Researcher: The target is an endospore appendages core domain-containing protein from Bacillaceae: MCNSGCNTCCSPAQFFQEKICGNYVGTGTVVQVWSAPAGSYISGTFEIFNPTSNTALATGTVTPSGTITPSPGDSASISLNSPTTSFSINAAAGDTGTFCITLYKRIVA

The starting binder is a nanobody: QVQLQESGGGLVQAGGSLRLSCAVSGITVSLSVMYWYRQAPGKQRELVAIIKEDGGAAYADSAKGRFTISRDNTKNTVYLQMDNLKPEDTAVYYCNAYRDDDEYWGQGTQVTVSS

Co-folded model of the target and the binder:
Amino acid sequence: MCNSGCNTCCSPAQFFQEKICGNYVGTGTVVQVWSAPAGSYISGTFEIFNPTSNTALATGTVTPSGTITPSPGDSASISLNSPTTSFSINAAAGDTGTFCITLYKRIVA
Amino acid sequence: QVQLQESGGGLVQAGGSLRLSCAVSGITVSLSVMYWYRQAPGKQRELVAIIKEDGGAAYADSAKGRFTISRDNTKNTVYLQMDNLKPEDTAVYYCNAYRDDDEYWGQGTQVTVSS
């Protein structure tokens, strides 16, 4: 009588999550706030918080693709199910706010 | 070489309309984030409108309801339709592109709105 299931057929997928949050200070130009080598992560969520005290739209741009544009008093996020290599923020000079990035990589034993 | 060339500026009476064009070479507009900025004399440059890679648009409060950003992917050109123009819209309008961690600027086109 066979008393065991499949012991060697599959390993559970393991994920490592990294969360990075910081402040941005607008310069009126695009400023990179995060980067990583290609293939470092399999997916991610990118967030910008644009407080009501700011004067203009903030723009968050993910390389190679993905853009969010919160107005003052709003937040915006984008979740991408593909590899990403950088996140950059463009905010008006003197505007400030908060960003958060949540990233996932698969760990292969 | 990436080049951005604005056109369509000029003098117009208040309440009038203009359509600005930004002809782009060296990068594909549908793969880029495209911006229109303006700068009035003695003032800081301000964002007017953005068109994202997916075609979604966003506008500064001063432009909402009057300005429309669009693009033509076959001509690799971005447009800014400006309606109901006011004297405070007088500025040099700049086209800007962001792609692959690089930023590109055009030379600007003058828009003057007379009262």

Where do they meet?

Modeller: On a threonine-rich surface of strands and loops, mainly target residues 28–32, 57–71 and 86–90. All three binder CDR loops contribute, along with framework residues Tyr37, Arg45 and Leu47. Numbering is sequential, not by an antibody scheme. All structures and binding changes here are computed, with no confirming measurement.

Researcher: Binder Tyr98, in CDR3, rests against target Val30, Thr61 and Ser88 and hydrogen-bonds to Ser88. Judge the Y98W variant: does binding drop?

Modeller: Yes, predicted binding drops sharply, and no reliable pose emerges. Tryptophan is bulkier and lacks the hydroxyl, so it may fit this spot poorly.

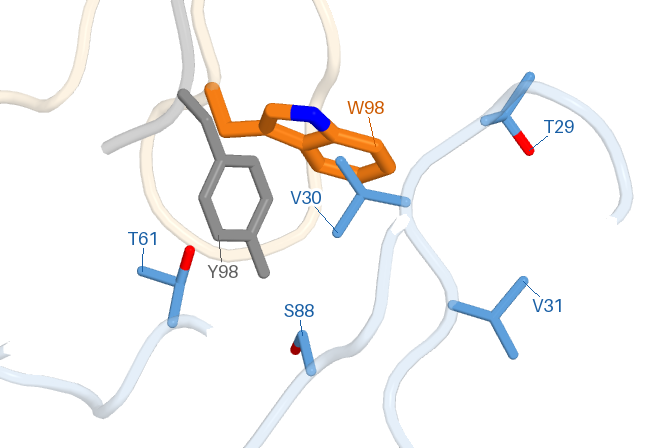
Y98W is overlaid on the baseline pose near target Val30, Thr61 and Ser88, with the old side chain gray, the new one orange and target residues blue. Throughout, dashed lines are the polar contacts of just the one model drawn; the text goes by what most predictions agree on, which may be fewer bonds.

Researcher: Binder Tyr35, in CDR1, lies against target Thr59, while Ala58, in CDR2, grazes target Leu57 and Thr69. If the baseline, our best design so far, acquires Y35S and A58T, which way does binding move?

Modeller: Far downward, most likely. The binder's placement becomes uncertain. Losing the ring may leave a gap, but either replacement could be responsible.

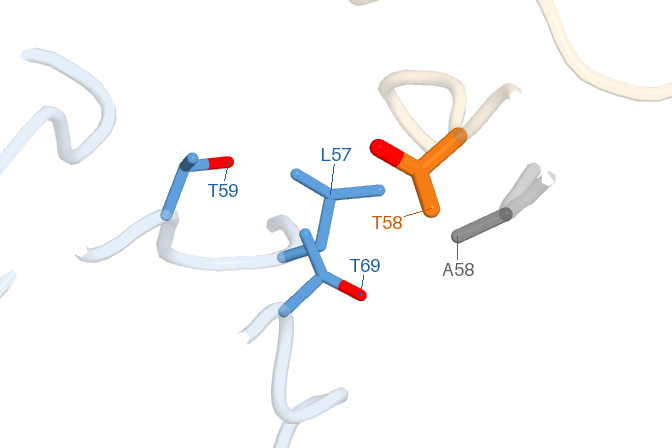
A58T is shown with target Leu57, Thr59 and Thr69.

Researcher: Binder Val33, in CDR1, touches target Thr67. Would V33T hurt, together with Y98R at the tyrosine bonded to target Ser88?

Modeller: Yes, the pair is predicted to hurt badly. No dependable complex forms in the model. Both replacements add polarity, which may spoil the packing.

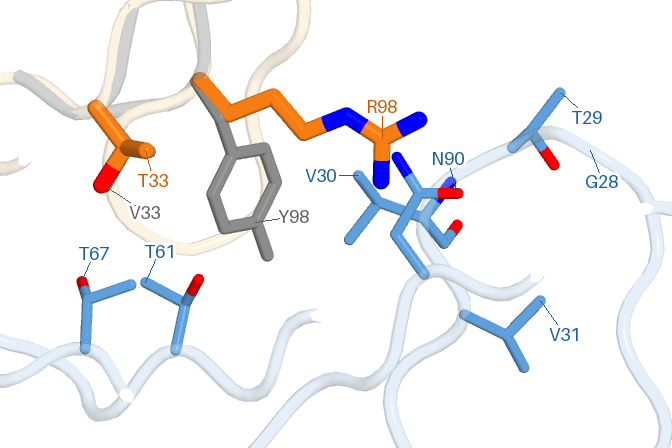
Y98R and V33T are overlaid on the baseline pose near target Val30, Thr61 and Thr67.

Researcher: Binder Lys52, in CDR2, lies along target Thr67 and Thr69. What do you expect K52S to do to binding, if anything?

Modeller: Probably weaken it greatly. The pose is unresolved, but serine is presumably too short to cover those threonines as lysine's carbon chain does.

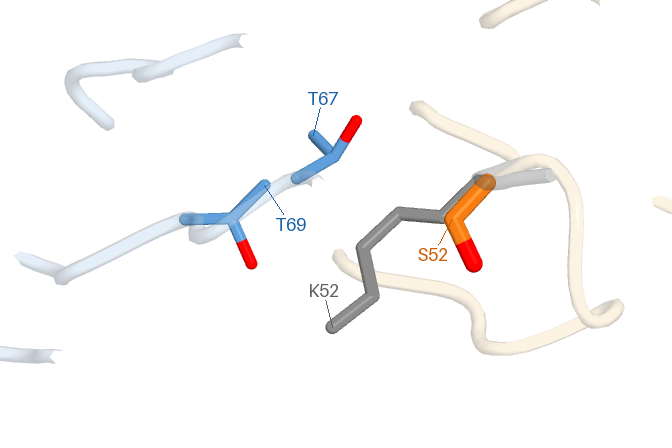
K52S is overlaid on the baseline pose beside target Thr67 and Thr69.

Researcher: Take Y35F with Y98R, changing the binder tyrosines on target Thr59 and on Val30, Thr61 and Ser88. Does binding fall?

Modeller: Yes, steeply in the prediction, with no trustworthy pose. Both variants containing Y98R fare badly, which casts suspicion on it without isolating it.

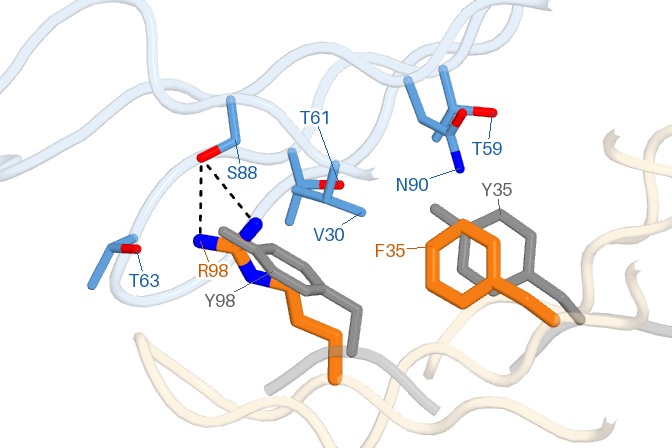
Y98R and Y35F appear with target Val30, Thr59, Thr61 and Ser88.

Researcher: Binder Ala58 only brushes target Leu57 and Thr69, and Glu103, in CDR3, touches target Val30. Suppose the baseline gains A58D and E103Q: where does binding go?

Modeller: Upward, most likely, and this becomes the baseline. Asp58 sits against Thr69 and hydrogen-bonds to it. Gln103 keeps the Val30 contact and bonds to its backbone, perhaps because an amide can donate a hydrogen bond where a carboxylate cannot. Binder Arg45 loses its bond to the target Gly28 backbone. Either replacement could supply the gain.

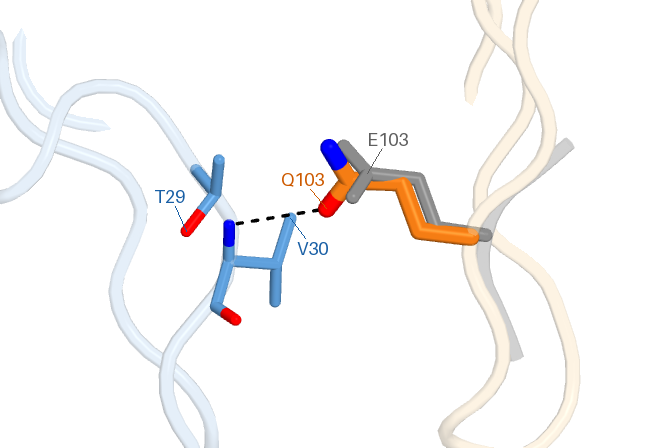
E103Q is shown beside target Thr29 and Val30.

Researcher: Binder Asp58 now touches and bonds to target Thr69. Would D58I harm the binder's grip?

Modeller: Yes, it is predicted to do serious harm. No convincing pose remains. Isoleucine's branched side chain cannot make that bond and may crowd the site.

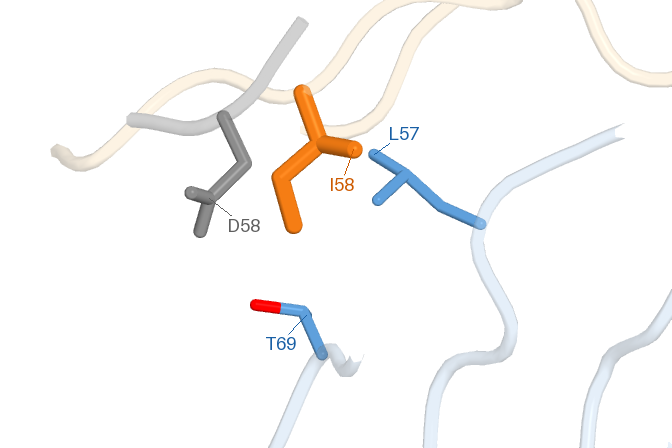
D58I is shown with target Leu57 and Thr69.

Researcher: Binder Glu53, in CDR2, hydrogen-bonds to target Thr67. What should E53H do alongside D58A, at the aspartate bonded to target Thr69?

Modeller: Probably nothing much, so the baseline stays. His53 keeps the Thr67 bond, touches target Ser65 and bonds to the Gly66 backbone. Ala58 touches Thr69 without a bond. Gains and losses may cancel.

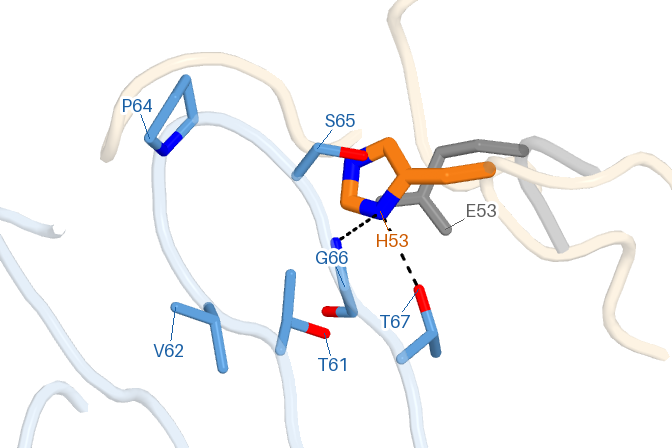
E53H appears with target Ser65, Gly66 and Thr67.

Researcher: Binder Asp101, in CDR3, hydrogen-bonds to target Thr63 and Ser86, and Tyr35 still meets target Thr59. Judge Y35F with D101E: does binding drop?

Modeller: Yes, it is expected to drop. Phe35 stays on Thr59, while Glu101 keeps Ser86 but trades Thr63 for target Gln32. The longer acid may fit less well, or the missing tyrosine hydroxyl may matter.

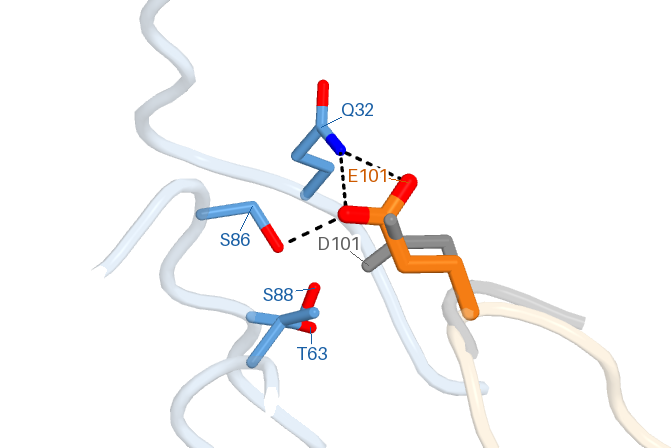
D101E is shown among target Gln32, Thr63, Ser86 and Ser88.

Researcher: If Y35R and D58S replace the binder's ring on target Thr59 and its acid on target Thr69, which way does binding move?

Modeller: Steeply downward, most likely, leaving no credible pose. Lost aromatic packing, shorter reach at position 58, or both could explain it.

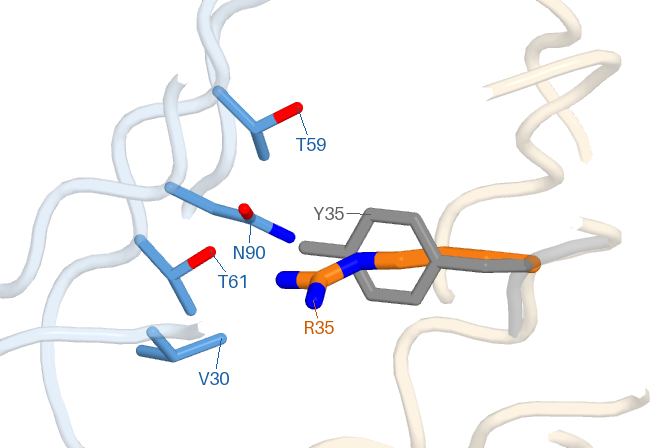
Y35R is overlaid on the baseline pose near target Val30, Thr59, Thr61 and Asn90.

Researcher: Would Y98V hurt, given binder Tyr98's contacts with target Val30, Thr61 and Ser88?

Modeller: Yes, it is predicted to hurt severely. The new contacts are uncertain, but valine is probably too small to span those residues, and it has no hydroxyl for Ser88.

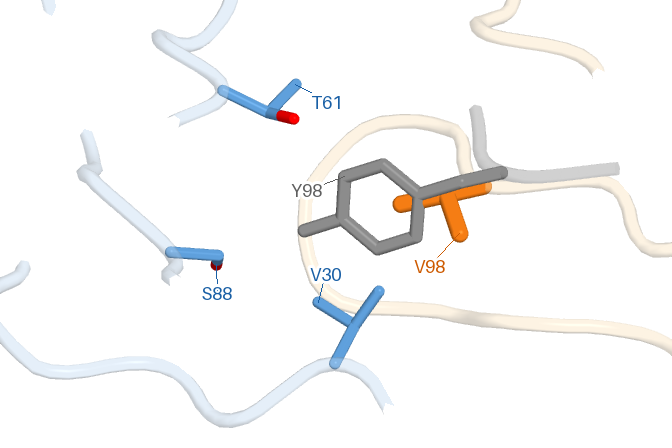
Y98V appears with target Val30, Thr61 and Ser88.

Researcher: What do you expect from Y35W, at the binder tyrosine resting on target Thr59?

Modeller: Probably stronger binding, and it joins the baseline. Trp35 retains Thr59 and also reaches target Val30 and Asn90. The broader ring seems to cover surface that tyrosine leaves open, and as the only replacement it earns the credit.

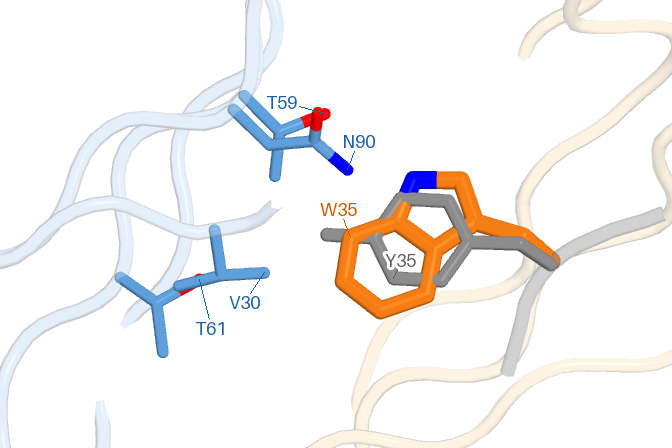
Y35W is shown with target Val30, Thr59, Thr61 and Asn90.

Researcher: Binder Val33 sits against target Thr67. Does binding fall with V33N?

Modeller: Yes, predicted binding falls a long way. Asn33 still touches Thr67 and hydrogen-bonds to it and to target Thr61, and binder Arg99 gains a bond to the target Pro64 backbone. However, binder Trp35 loses target Asn90. The new bonds may not repay the cost of stripping water from an amide.

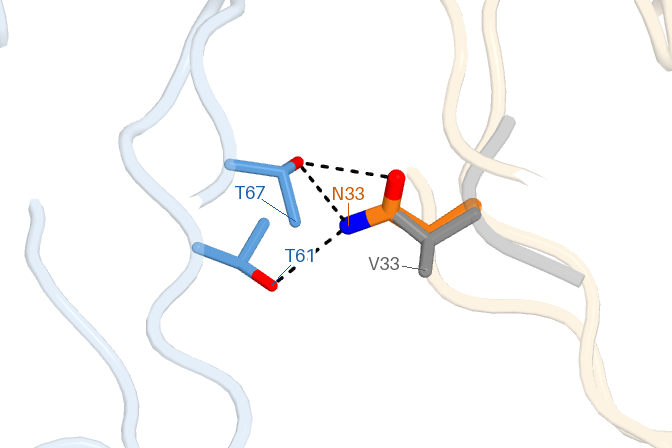
V33N is shown beside target Thr61 and Thr67.

Researcher: Suppose the baseline takes Y98I, at the ring spanning target Val30, Thr61 and Ser88. Where does binding go?

Modeller: Far downward, most likely. Ile98 keeps only Val30. Binder Asp101 gains bonds to target Gln32 and Ser88, but these apparently cannot make up for the ring and its hydroxyl.

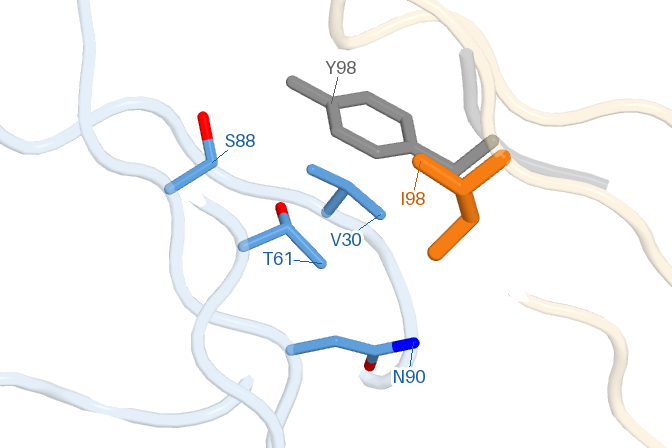
Y98I appears with target Val30, Thr61, Ser88 and Asn90.

Researcher: Binder Tyr59, in CDR2, skims target Leu57, and Asp100, in CDR3, hardly reaches target Thr63. Would Y59R with D100Y hurt?

Modeller: Yes, a large loss is predicted. Arg59 still only skims Leu57, Tyr100 leans on target Pro64, and binder Tyr98 no longer packs against target Ser88. CDR3 may shift, though the contacts do not clearly explain so large a loss.

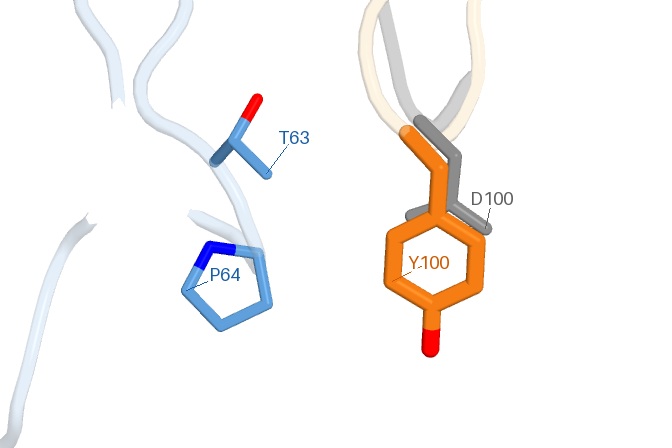
D100Y is shown near target Thr63 and Pro64.

Researcher: Binder Asp58 hydrogen-bonds to target Thr69, while Asn96, in CDR3, has no lasting target contact. What would D58R with N96D do to binding?

Modeller: Probably strengthen it, and both are kept. Arg58 lies against target Leu57 and Thr69, bonding to Thr69's side chain and backbone and to Ser71. Binder Ile50 trades target Thr59 for Leu57, and Asp96 makes no persistent contact. Arginine's reach and multiple donors are a plausible cause, but an indirect effect of N96D remains possible.

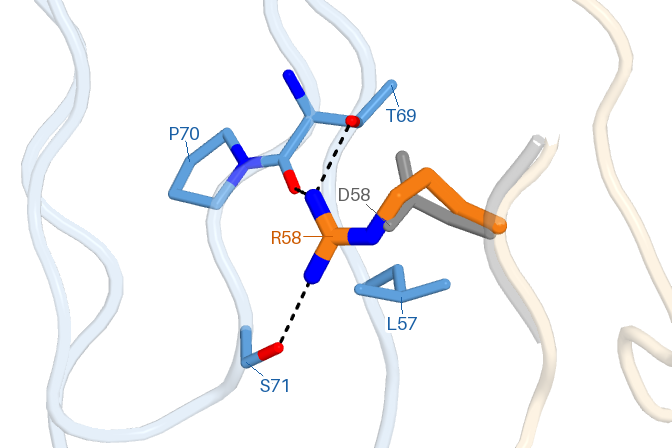
D58R is shown with target Leu57, Thr69, Pro70 and Ser71.

Researcher: Which design comes out best overall?

Modeller: The one carrying Y35W, A58R, N96D and E103Q relative to the start. It is predicted to bind far better than the starting design, with a confidently modelled interface: QVQLQESGGGLVQAGGSLRLSCAVSGITVSLSVMWWYRQAPGKQRELVAIIKEDGGARYADSAKGRFTISRDNTKNTVYLQMDNLKPEDTAVYYCDAYRDDDQYWGQGTQVTVSS

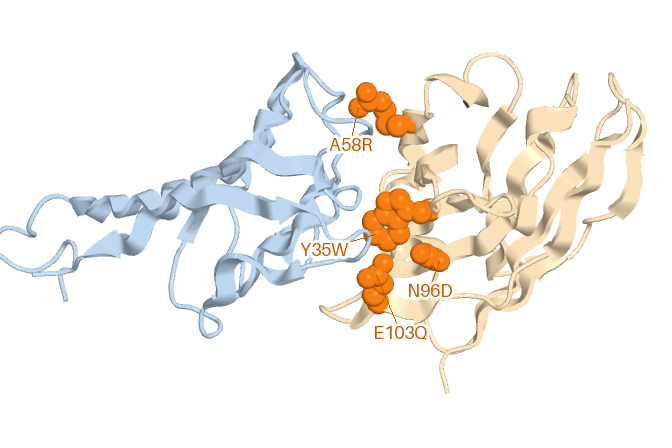
The whole final complex shows the target in pale blue, the binder in pale orange and side chains that differ from the start as orange spheres.

Researcher: What does this target want from a binder?

Modeller: The predictions favor two aromatic anchors: binder Tyr98 across target Val30, Thr61 and Ser88, and Trp35 across target Val30, Thr59 and Asn90. Each combines broad packing with a hydrogen bond, to Ser88 and Thr59 respectively, which suits a surface of methyl and hydroxyl groups. Small, nonpolar Val33 and long Lys52 cover target Thr67, while binder Leu47 and Ile50 cover target Leu57.

Around these, the predictions favor hydrogen-bonding side chains of suitable reach: binder Arg58 to target Thr69 and Ser71, Gln103 to the Val30 backbone, and Asp101 to Thr63 and Ser86, although each of those preferences rests on paired replacements. Binder Tyr37 bonds to target Asn90, and Glu53 to Gly66 and Thr67, where histidine may also serve.

They argue against replacing binder Tyr98, shortening Lys52, putting isoleucine at 58 or asparagine at 33, and probably against removing the ring at 35. Extra hydrogen bonds appear to be a poor trade when they cost an anchor its packing.